Client: A lone tryptophan sits among the helices on this face of my target, a kinesin light chain from Crepidotus variabilis. The target sequence is: MNKDGEAERLLLQVIEGSKSALGDEDVDTLDAAEVLASFYISKERWDEAEPLLSQSIESRKKTNRQGPSHPATLRSMEILANLYMGMARWEEAATVLEEIVTKRDALTQLGPDHPHTFRSIDLLSQVYRKLERWGEMDGLRRRMLRARTRN

My starting nanobody, numbered sequentially along its chain, is: QVQLVETGGGLVQAGGSLRLSCAASGRTFRIYTMAWFRQAPGTEREFVALIDLFGDTKYADSVKGRFVISRDNDKNMAYLQMNSLKSEDTAIYYCGARLRYYIGLGYSEGGYDYWGQGTQVTVSS

The predicted pose of the binder on its target:
């Protein structure tokens, strides 16, 4: 049994155990599902990753504990953007990443200079390059440079 | 929500050793990639070591052969054993956890979802 098969089995086991003990929408269950989705993305198993991410994002957006702008919700959306990038669905990746950047900019615990915000800007710049949206790509790069000179 | 708390920092003579600990909350510790980063004054937070859910490890070149990362899934703990310490190792050391399987984002601060408060390590000559 290779390590990939062992990884998938363990992650499925953890998810099922968490669902049974804590429920489908518990943060631990959603976190485990996202680890599995990222595993599927790394193996180019797109069809298996997408429903996990869609369900996780929907659950996080609805819950009183998190919501549409919560850092965990934005993390889930970033994983979805990585999925779209892997599938060469560049316009869909751009739409998701634009929302992430806007919301991370506005969050007091994150903000425009936070490493997670820089991460999403870097991903969005890559997507704009693939879409040949050069002006928008250059705007992000200038923004990154200004942020670094303030720090 | 995962909370991480580092302990074990302090003052140590060059050539000495120190062991850092990171206590993690939550029921899903065993599937996280755990990492140590460090930050000296005036620098960006830099990667030191990571350990994935199977115990596979990666190290920054500057610490290979001197530092050992480990984990104890029963205790929700990650550890950094630091040997043959040099003055260049002086920094605040941070424990990070990532909820992603693959390693490609594991070398940058932005690839980690949860962080501890940090613990100071000072290596004197």
């Amino acid at each position: 049994m290779n390590k990939d098969g062992e990884a998938e089995r363990l992650l499925l086991q953890v998810i099922e155990g968490s669902k049974s003990a804590l429920g489908d929408e518990d943060v631990d269950t959603l976190d485990a599902a996202e680890v599995l989705a990222s595993f599927y993305i790394s193996k180019e198993r797109w069809d298996e990753a997408e429903p996990l991410l869609s369900q996780s994002i929907e659950s996080r957006k609805k819950t009183n504990r998190q919501g549409p702008s919560h850092p965990a919700t934005l993390r889930s959306m970033e994983i979805l953007a990585n999925l779209y990038m892997g599938m060469a669905r560049w316009e869909e990746a751009a739409t998701v990443l634009e929302e992430i950047v806007t919301k991370r900019d506005a969050l007091t615990q994150l903000g425009p200079d936070h490493p997670h915000t820089f991460r999403s800007i870097d991903l969005l710049s890559q997507v704009y390059r693939k879409l040949e949206r050069w002006g928008e790509m250059d705007g992000l790069r200038r923004r990154m440079l200004r942020a670094r000179t303030r720090n | 929500q995962v909370q991480l708390v580092e302990t074990g920092g302090g003052l140590v003579q060059a050539g000495g050793s120190l062991r850092l600990s990171c206590a993690a909350s939550g029921r899903t510790f065993r599937i996280y990639t755990m990492a140590w980063f460090r930050q000296a004054p005036g620098t960006e937070r830099e990667f030191v070591a990571l350990i994935d859910l199977f115990g596979d490890t990666k190290y920054a070149d500057s610490v290979k052969g001197r530092f050992v990362i480990s984990r104890d899934n029963d205790k929700n703990m990650a550890y950094l054993q630091m040997n043959s310490l040099k003055s260049e190792d002086t920094a605040i050391y941070y424990c990070g956890a990532r909820l992603r399987y693959y390693i490609g984002l594991g070398y940058s601060e932005g690839g980690y979802d949860y962080w501890g408060q940090g613990t100071q390590v000072t290596v004197s000559s």

Consultant: Its CDR1 and CDR2 lie against the target's early helices, with CDR3 reaching toward target R119. All structures and binding outcomes here are computed estimates, untested by experiment.

Client: Would F to P at position 54 with Y to V at 112 make a stronger or weaker candidate?

Consultant: Stronger, the predictions suggest. In CDR2, proline keeps contact with target A7, trades E6 for K3, and may stiffen the loop. CDR3's hydrogen bond to target H116 uses the backbone, so valine preserves it. Both substitutions carry forward as the incumbent.

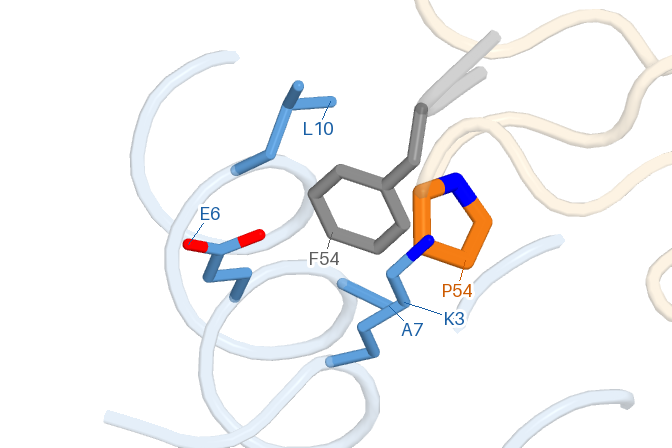
F to P at position 54 near target K3, E6 and A7, with the old side chain gray, the new orange and target residues blue. Throughout, dashed lines are the polar contacts of just the one model drawn; the text goes by what most predictions agree on, which may be fewer bonds.

Client: With Y to F at position 101 and V to L at 112, would binding suffer?

Consultant: No, it is predicted to hold steady, so the incumbent stays. CDR3's phenylalanine keeps tyrosine's contacts with target S38 and F39 and adds V35, suggesting the hydroxyl is dispensable. Leucine retains the backbone bond.

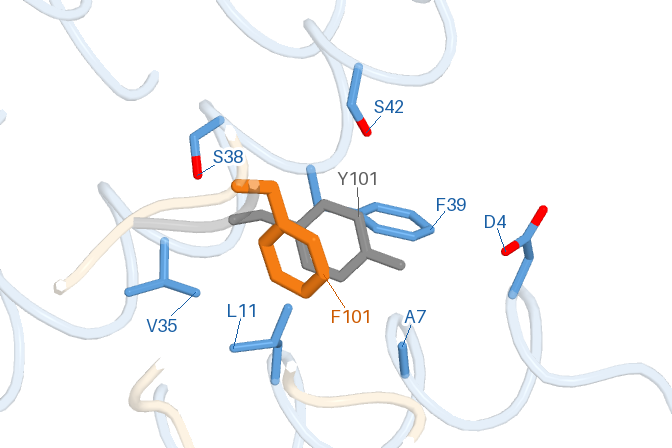
Y to F at position 101 near target V35, S38 and F39.

Client: Does R to E at position 100 with G to Q at 110 bind more strongly than the incumbent?

Consultant: No, it is predicted weaker. Reversing this CDR3 charge removes a salt bridge to target E78 and packing against I79. Glutamine's new backbone bond to target R119 apparently cannot compensate.

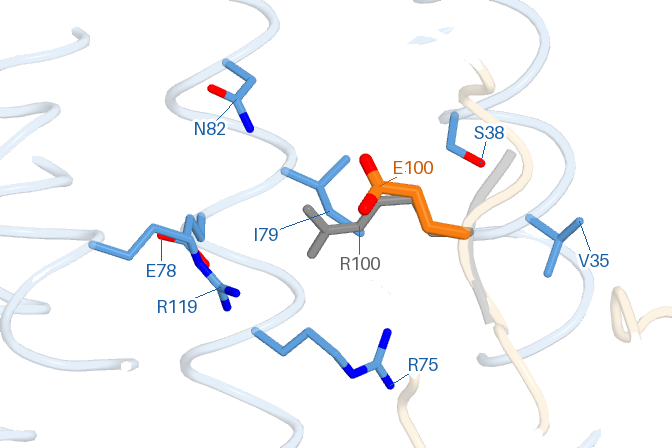
R to E at position 100 near target E78 and I79.

Client: Is G to A at position 55 with Y to A at 101 an improvement or a regression?

Consultant: A predicted improvement, and the new incumbent. Neither alanine holds a steady contact, whereas glycine grazed target K3 and tyrosine engaged S38 and F39. The nanobody repositions: R100 loses target E78, but Y102 hydrogen-bonds to target R119 and I103 reaches that tryptophan, target W46. Removing the ring may permit this, though neither substitution is isolated.

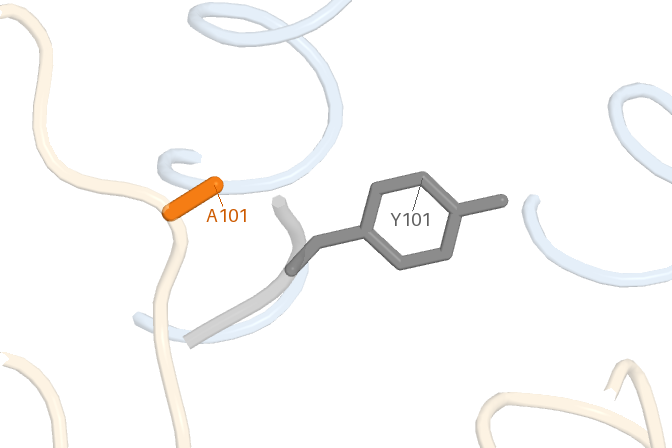
Y to A at position 101, with the old binder laid onto the new pose and no target residue close enough to draw.

Client: Would L to M at position 105 with Y to F at 114 be stronger or weaker?

Consultant: Much weaker, by prediction. In CDR3, leucine packs against target R119, D122 and L123; methionine keeps only R119, perhaps because an unbranched chain fits less snugly. Position 114 loses a faint touch on target R75, and I103 leaves target W46.

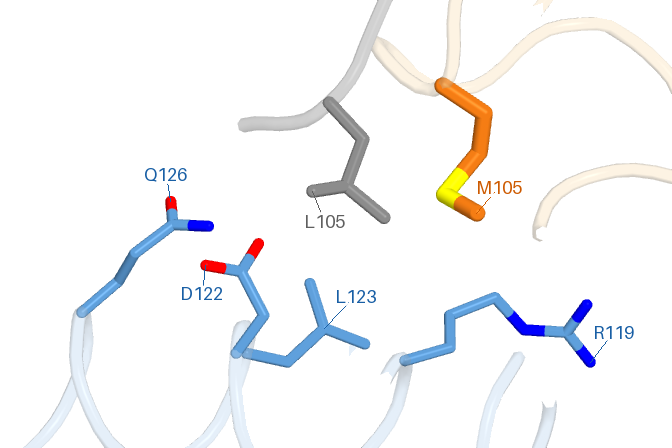
L to M at position 105 near target R119, D122 and L123.

Client: Would binding suffer from R to D at position 98 and Y to S at 102?

Consultant: Yes, severely, in the model. CDR3 position 98 has no steady contact either way. Serine seems too short to replace tyrosine's packing and hydrogen bond with target R119, and the shifted pose loses target W46, N82 and Q126.

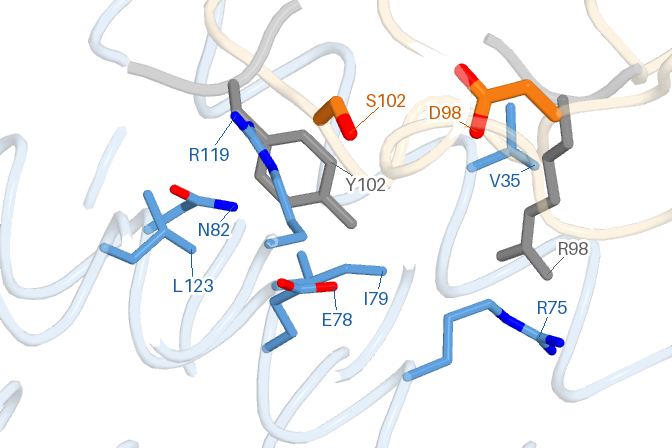
Y to S at position 102 and R to D at 98 near target R75, N82 and R119.

Client: Is G to R at position 111 with Y to R at 114 stronger than the incumbent?

Consultant: No, it is predicted far weaker, and no reliable bound arrangement emerges. The original CDR3 residues brush target R119 and R75 respectively, so repulsion between arginines is plausible, though unconfirmed.

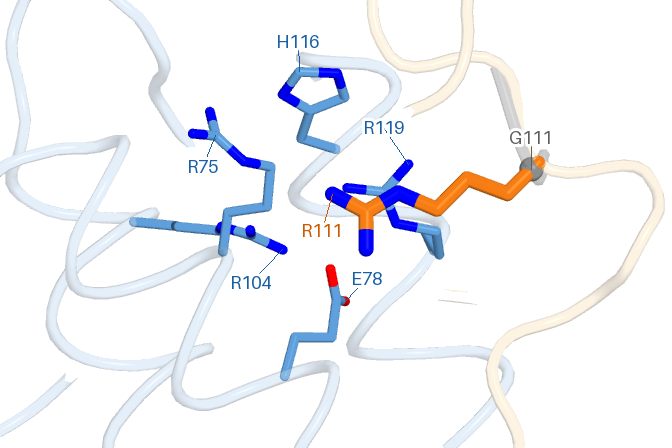
G to R at position 111, laid onto the earlier pose near target R75, H116 and R119.

Client: Is P to F at position 54 with Y to S at 102 an improvement or a regression?

Consultant: A large predicted regression. Phenylalanine keeps proline's contacts with target E6 and A7 and adds K3, but serine again loses R119 and the pose moves. Two poor results sharing that serine suggest the tyrosine matters.

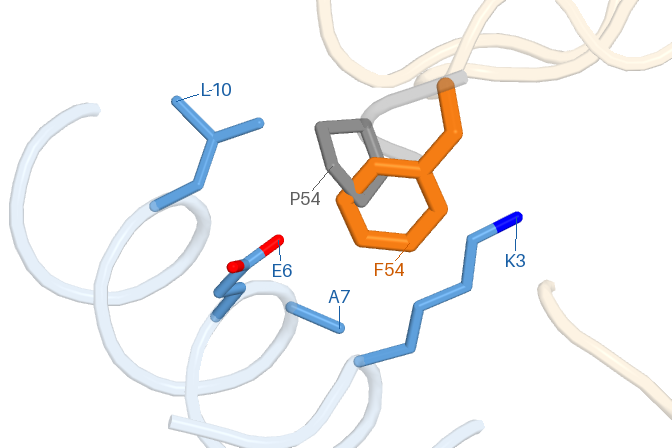
P to F at position 54 near target K3, E6 and A7.

Client: Would R to Q at position 100 with D to Q at 113 be stronger or weaker?

Consultant: Far weaker, the model suggests. Position 100 goes from grazing target S38 to packing against V35. In CDR3, D113 loses its backbone bond to target H116 and its salt bridge to R119, which neutral glutamine cannot make, and the pose shifts.

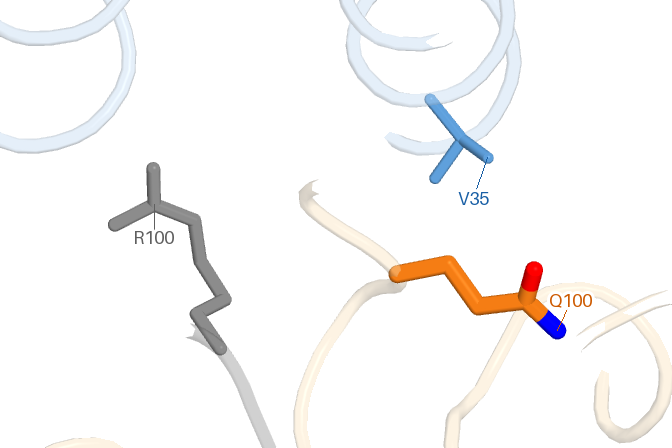
R to Q at position 100 near target V35, with the old binder laid onto the new pose.

Client: With R to Y at position 27 and Y to L at 32, would binding suffer?

Consultant: Yes, a steep loss is predicted. In CDR1, tyrosine exchanges arginine's salt bridge with target D28 for a backbone bond and packing on A21 and L22. Position 32 makes no steady contact in either form. The pose shifts, and CDR3 loses target W46.

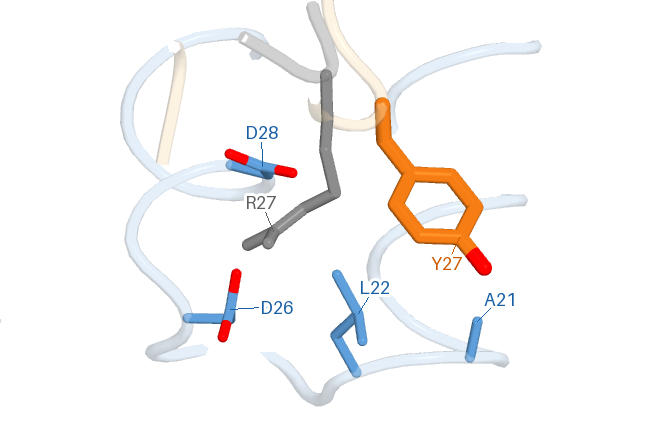
R to Y at position 27 near target A21, L22 and D28.

Client: Does L to I at position 53 with D to N at 56 beat the incumbent?

Consultant: No, it is computed to be weaker. Isoleucine still packs against target L10 and L11, but uncharged asparagine forfeits CDR2's salt bridge to target K3. That may explain the shifted pose, which separates Y102 from target R119.

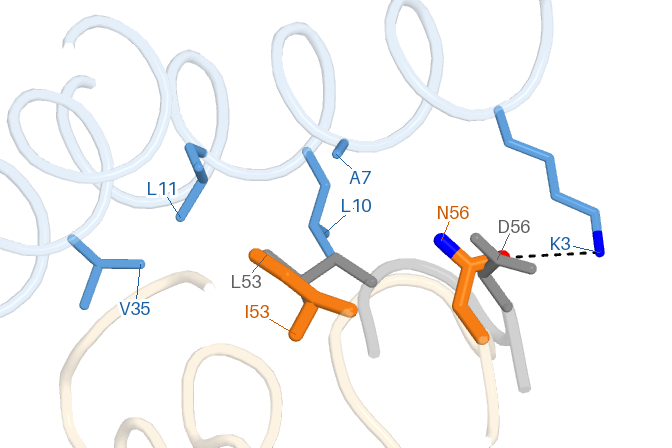
L to I at position 53 and D to N at 56 near target K3, L10 and L11.

Client: Is T to S at position 28 with R to K at 100 an improvement or a regression?

Consultant: A large predicted regression, without a trustworthy pose. CDR1's threonine only skims target D28, and the arginine only skims S38, so the contacts don't explain it.

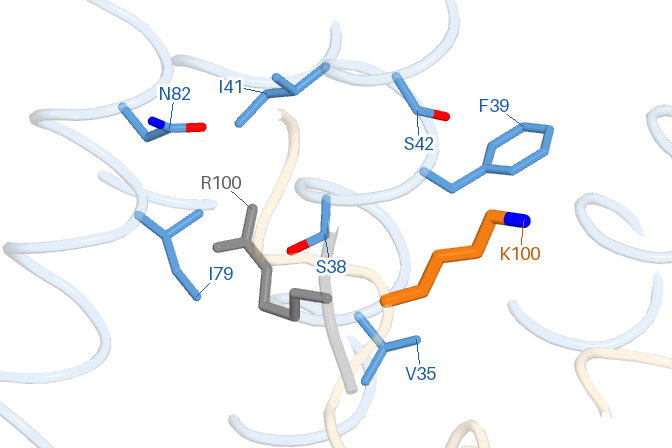
R to K at position 100, laid onto the earlier pose near target V35 and S38.

Client: Would T to S at position 28 with G to V at 104 be stronger or weaker?

Consultant: Much weaker, by prediction. Serine skims target D28 as threonine does. CDR3's glycine bonds through its backbone to target Q126, while valine meets S38, I41 and N82 in a shifted pose. Bulk may disrupt the loop, although this serine also appeared in the preceding poor result.

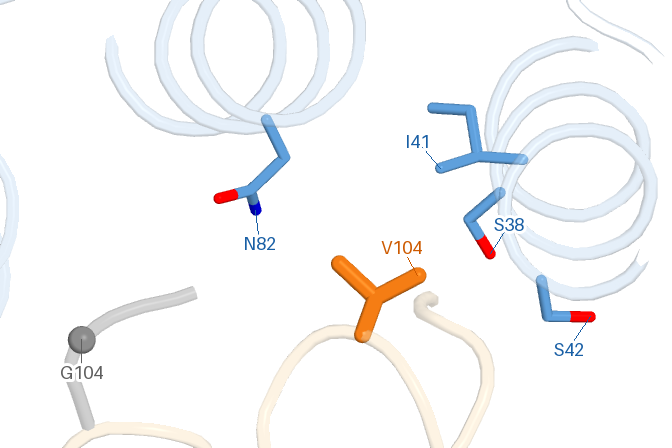
G to V at position 104 near target S38, I41 and N82, with the old binder laid onto the new pose.

Client: Would binding suffer from Y to P at position 32 and R to K at 98?

Consultant: Yes, badly, according to the model, which finds no dependable pose. Neither original residue steadily touches the target, so contacts offer no explanation; proline might distort CDR1.

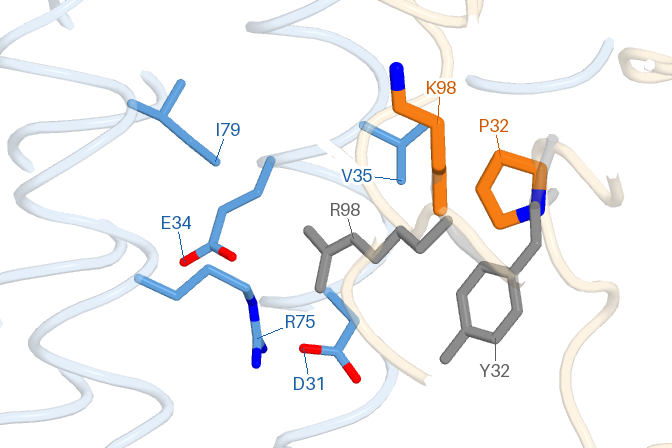
Y to P at position 32 and R to K at 98, laid onto the earlier pose near target D31, V35 and R75.

Client: Is I to M at position 31 with Y to E at 114 stronger than the incumbent?

Consultant: No, it is predicted weaker. CDR1's methionine meets the same greasy patch as isoleucine, target L11, V14, A32 and V35. Glutamate loses only a glancing contact with target R75, leaving the cause unclear.

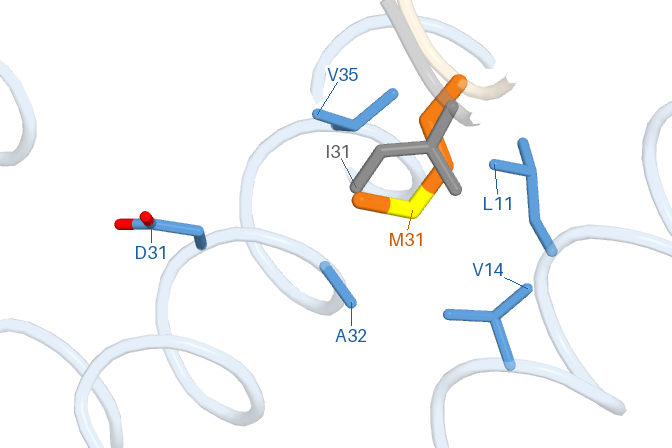
I to M at position 31 near target L11, V14, A32 and V35.

Client: Is Y to N at position 102 with I to E at 103 an improvement or a regression?

Consultant: A predicted regression. The pose shifts, and asparagine gives up target R119, merely brushing S42 and K43. Glutamate loses isoleucine's packing against target I41, W46 and N82, plus the backbone bond to N82. A charge probably suits that largely nonpolar patch poorly.

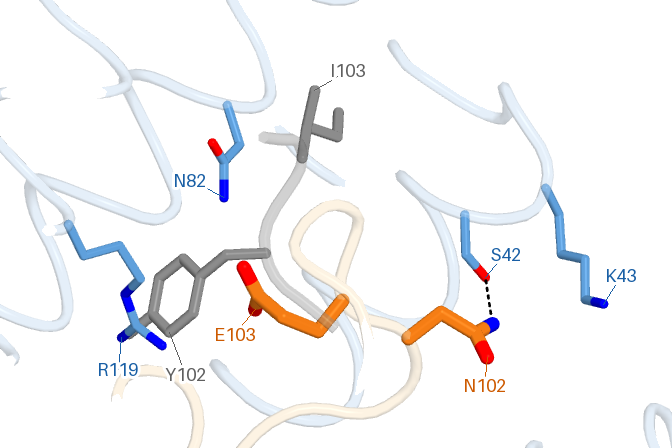
Y to N at position 102 and I to E at 103 near target S42, N82 and R119, with the old binder laid onto the new pose.

Client: Would R to T at position 27 with G to N at 110 be stronger or weaker?

Consultant: Weaker, the predictions suggest. Threonine, short and neutral, loses the salt bridge to target D28. Asparagine hydrogen-bonds to target D122, replacing glycine's backbone bond to R119.

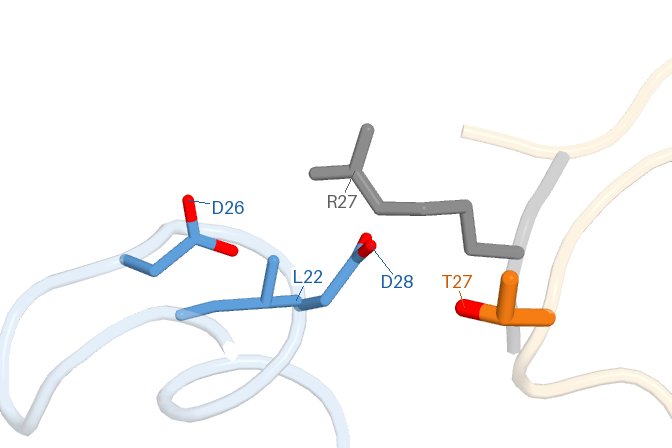
R to T at position 27 near target D26 and D28.

Client: Which design comes out best, and what does this target want?

Consultant: The fourth trial's design, carrying P54, A55, A101 and V112, has a confidently modelled interface and is predicted to bind far better than the start. Its sequence is: QVQLVETGGGLVQAGGSLRLSCAASGRTFRIYTMAWFRQAPGTEREFVALIDLPADTKYADSVKGRFVISRDNDKNMAYLQMNSLKSEDTAIYYCGARLRAYIGLGYSEGGVDYWGQGTQVTVSS

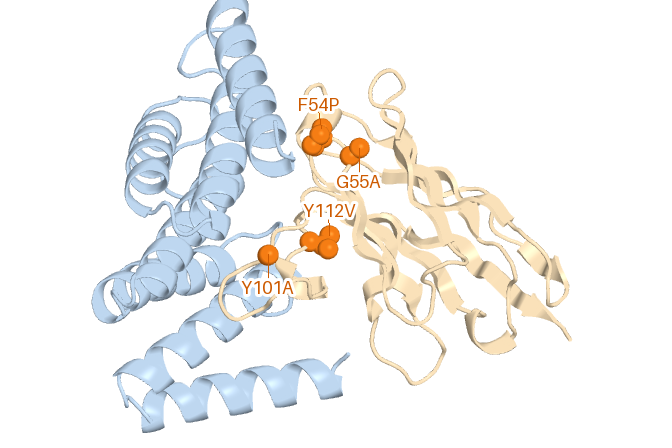
The final complex, with the target pale blue, the binder pale orange and side chains differing from the start as orange spheres.

Consultant: The predictions favor a CDR3 gathered around target R119, with aromatic, hydrogen-bonding Y102, branched L105 and acidic D113. They favor hydrophobic I103 against target W46 and a glycine at 104 beside target Q126. Binder I31 and L53 cover nonpolar patches on the early helices, while binder R27, D56 and framework E44 pair with opposite charges on target D28, K3 and R148.

They favor a small residue at binder position 101, and disfavor shrinking Y102, charging I103, neutralizing the salt bridges at 27, 56 and 113, or adding arginines near target R75 and R119. Because every substitution came paired, these individual preferences remain inferences.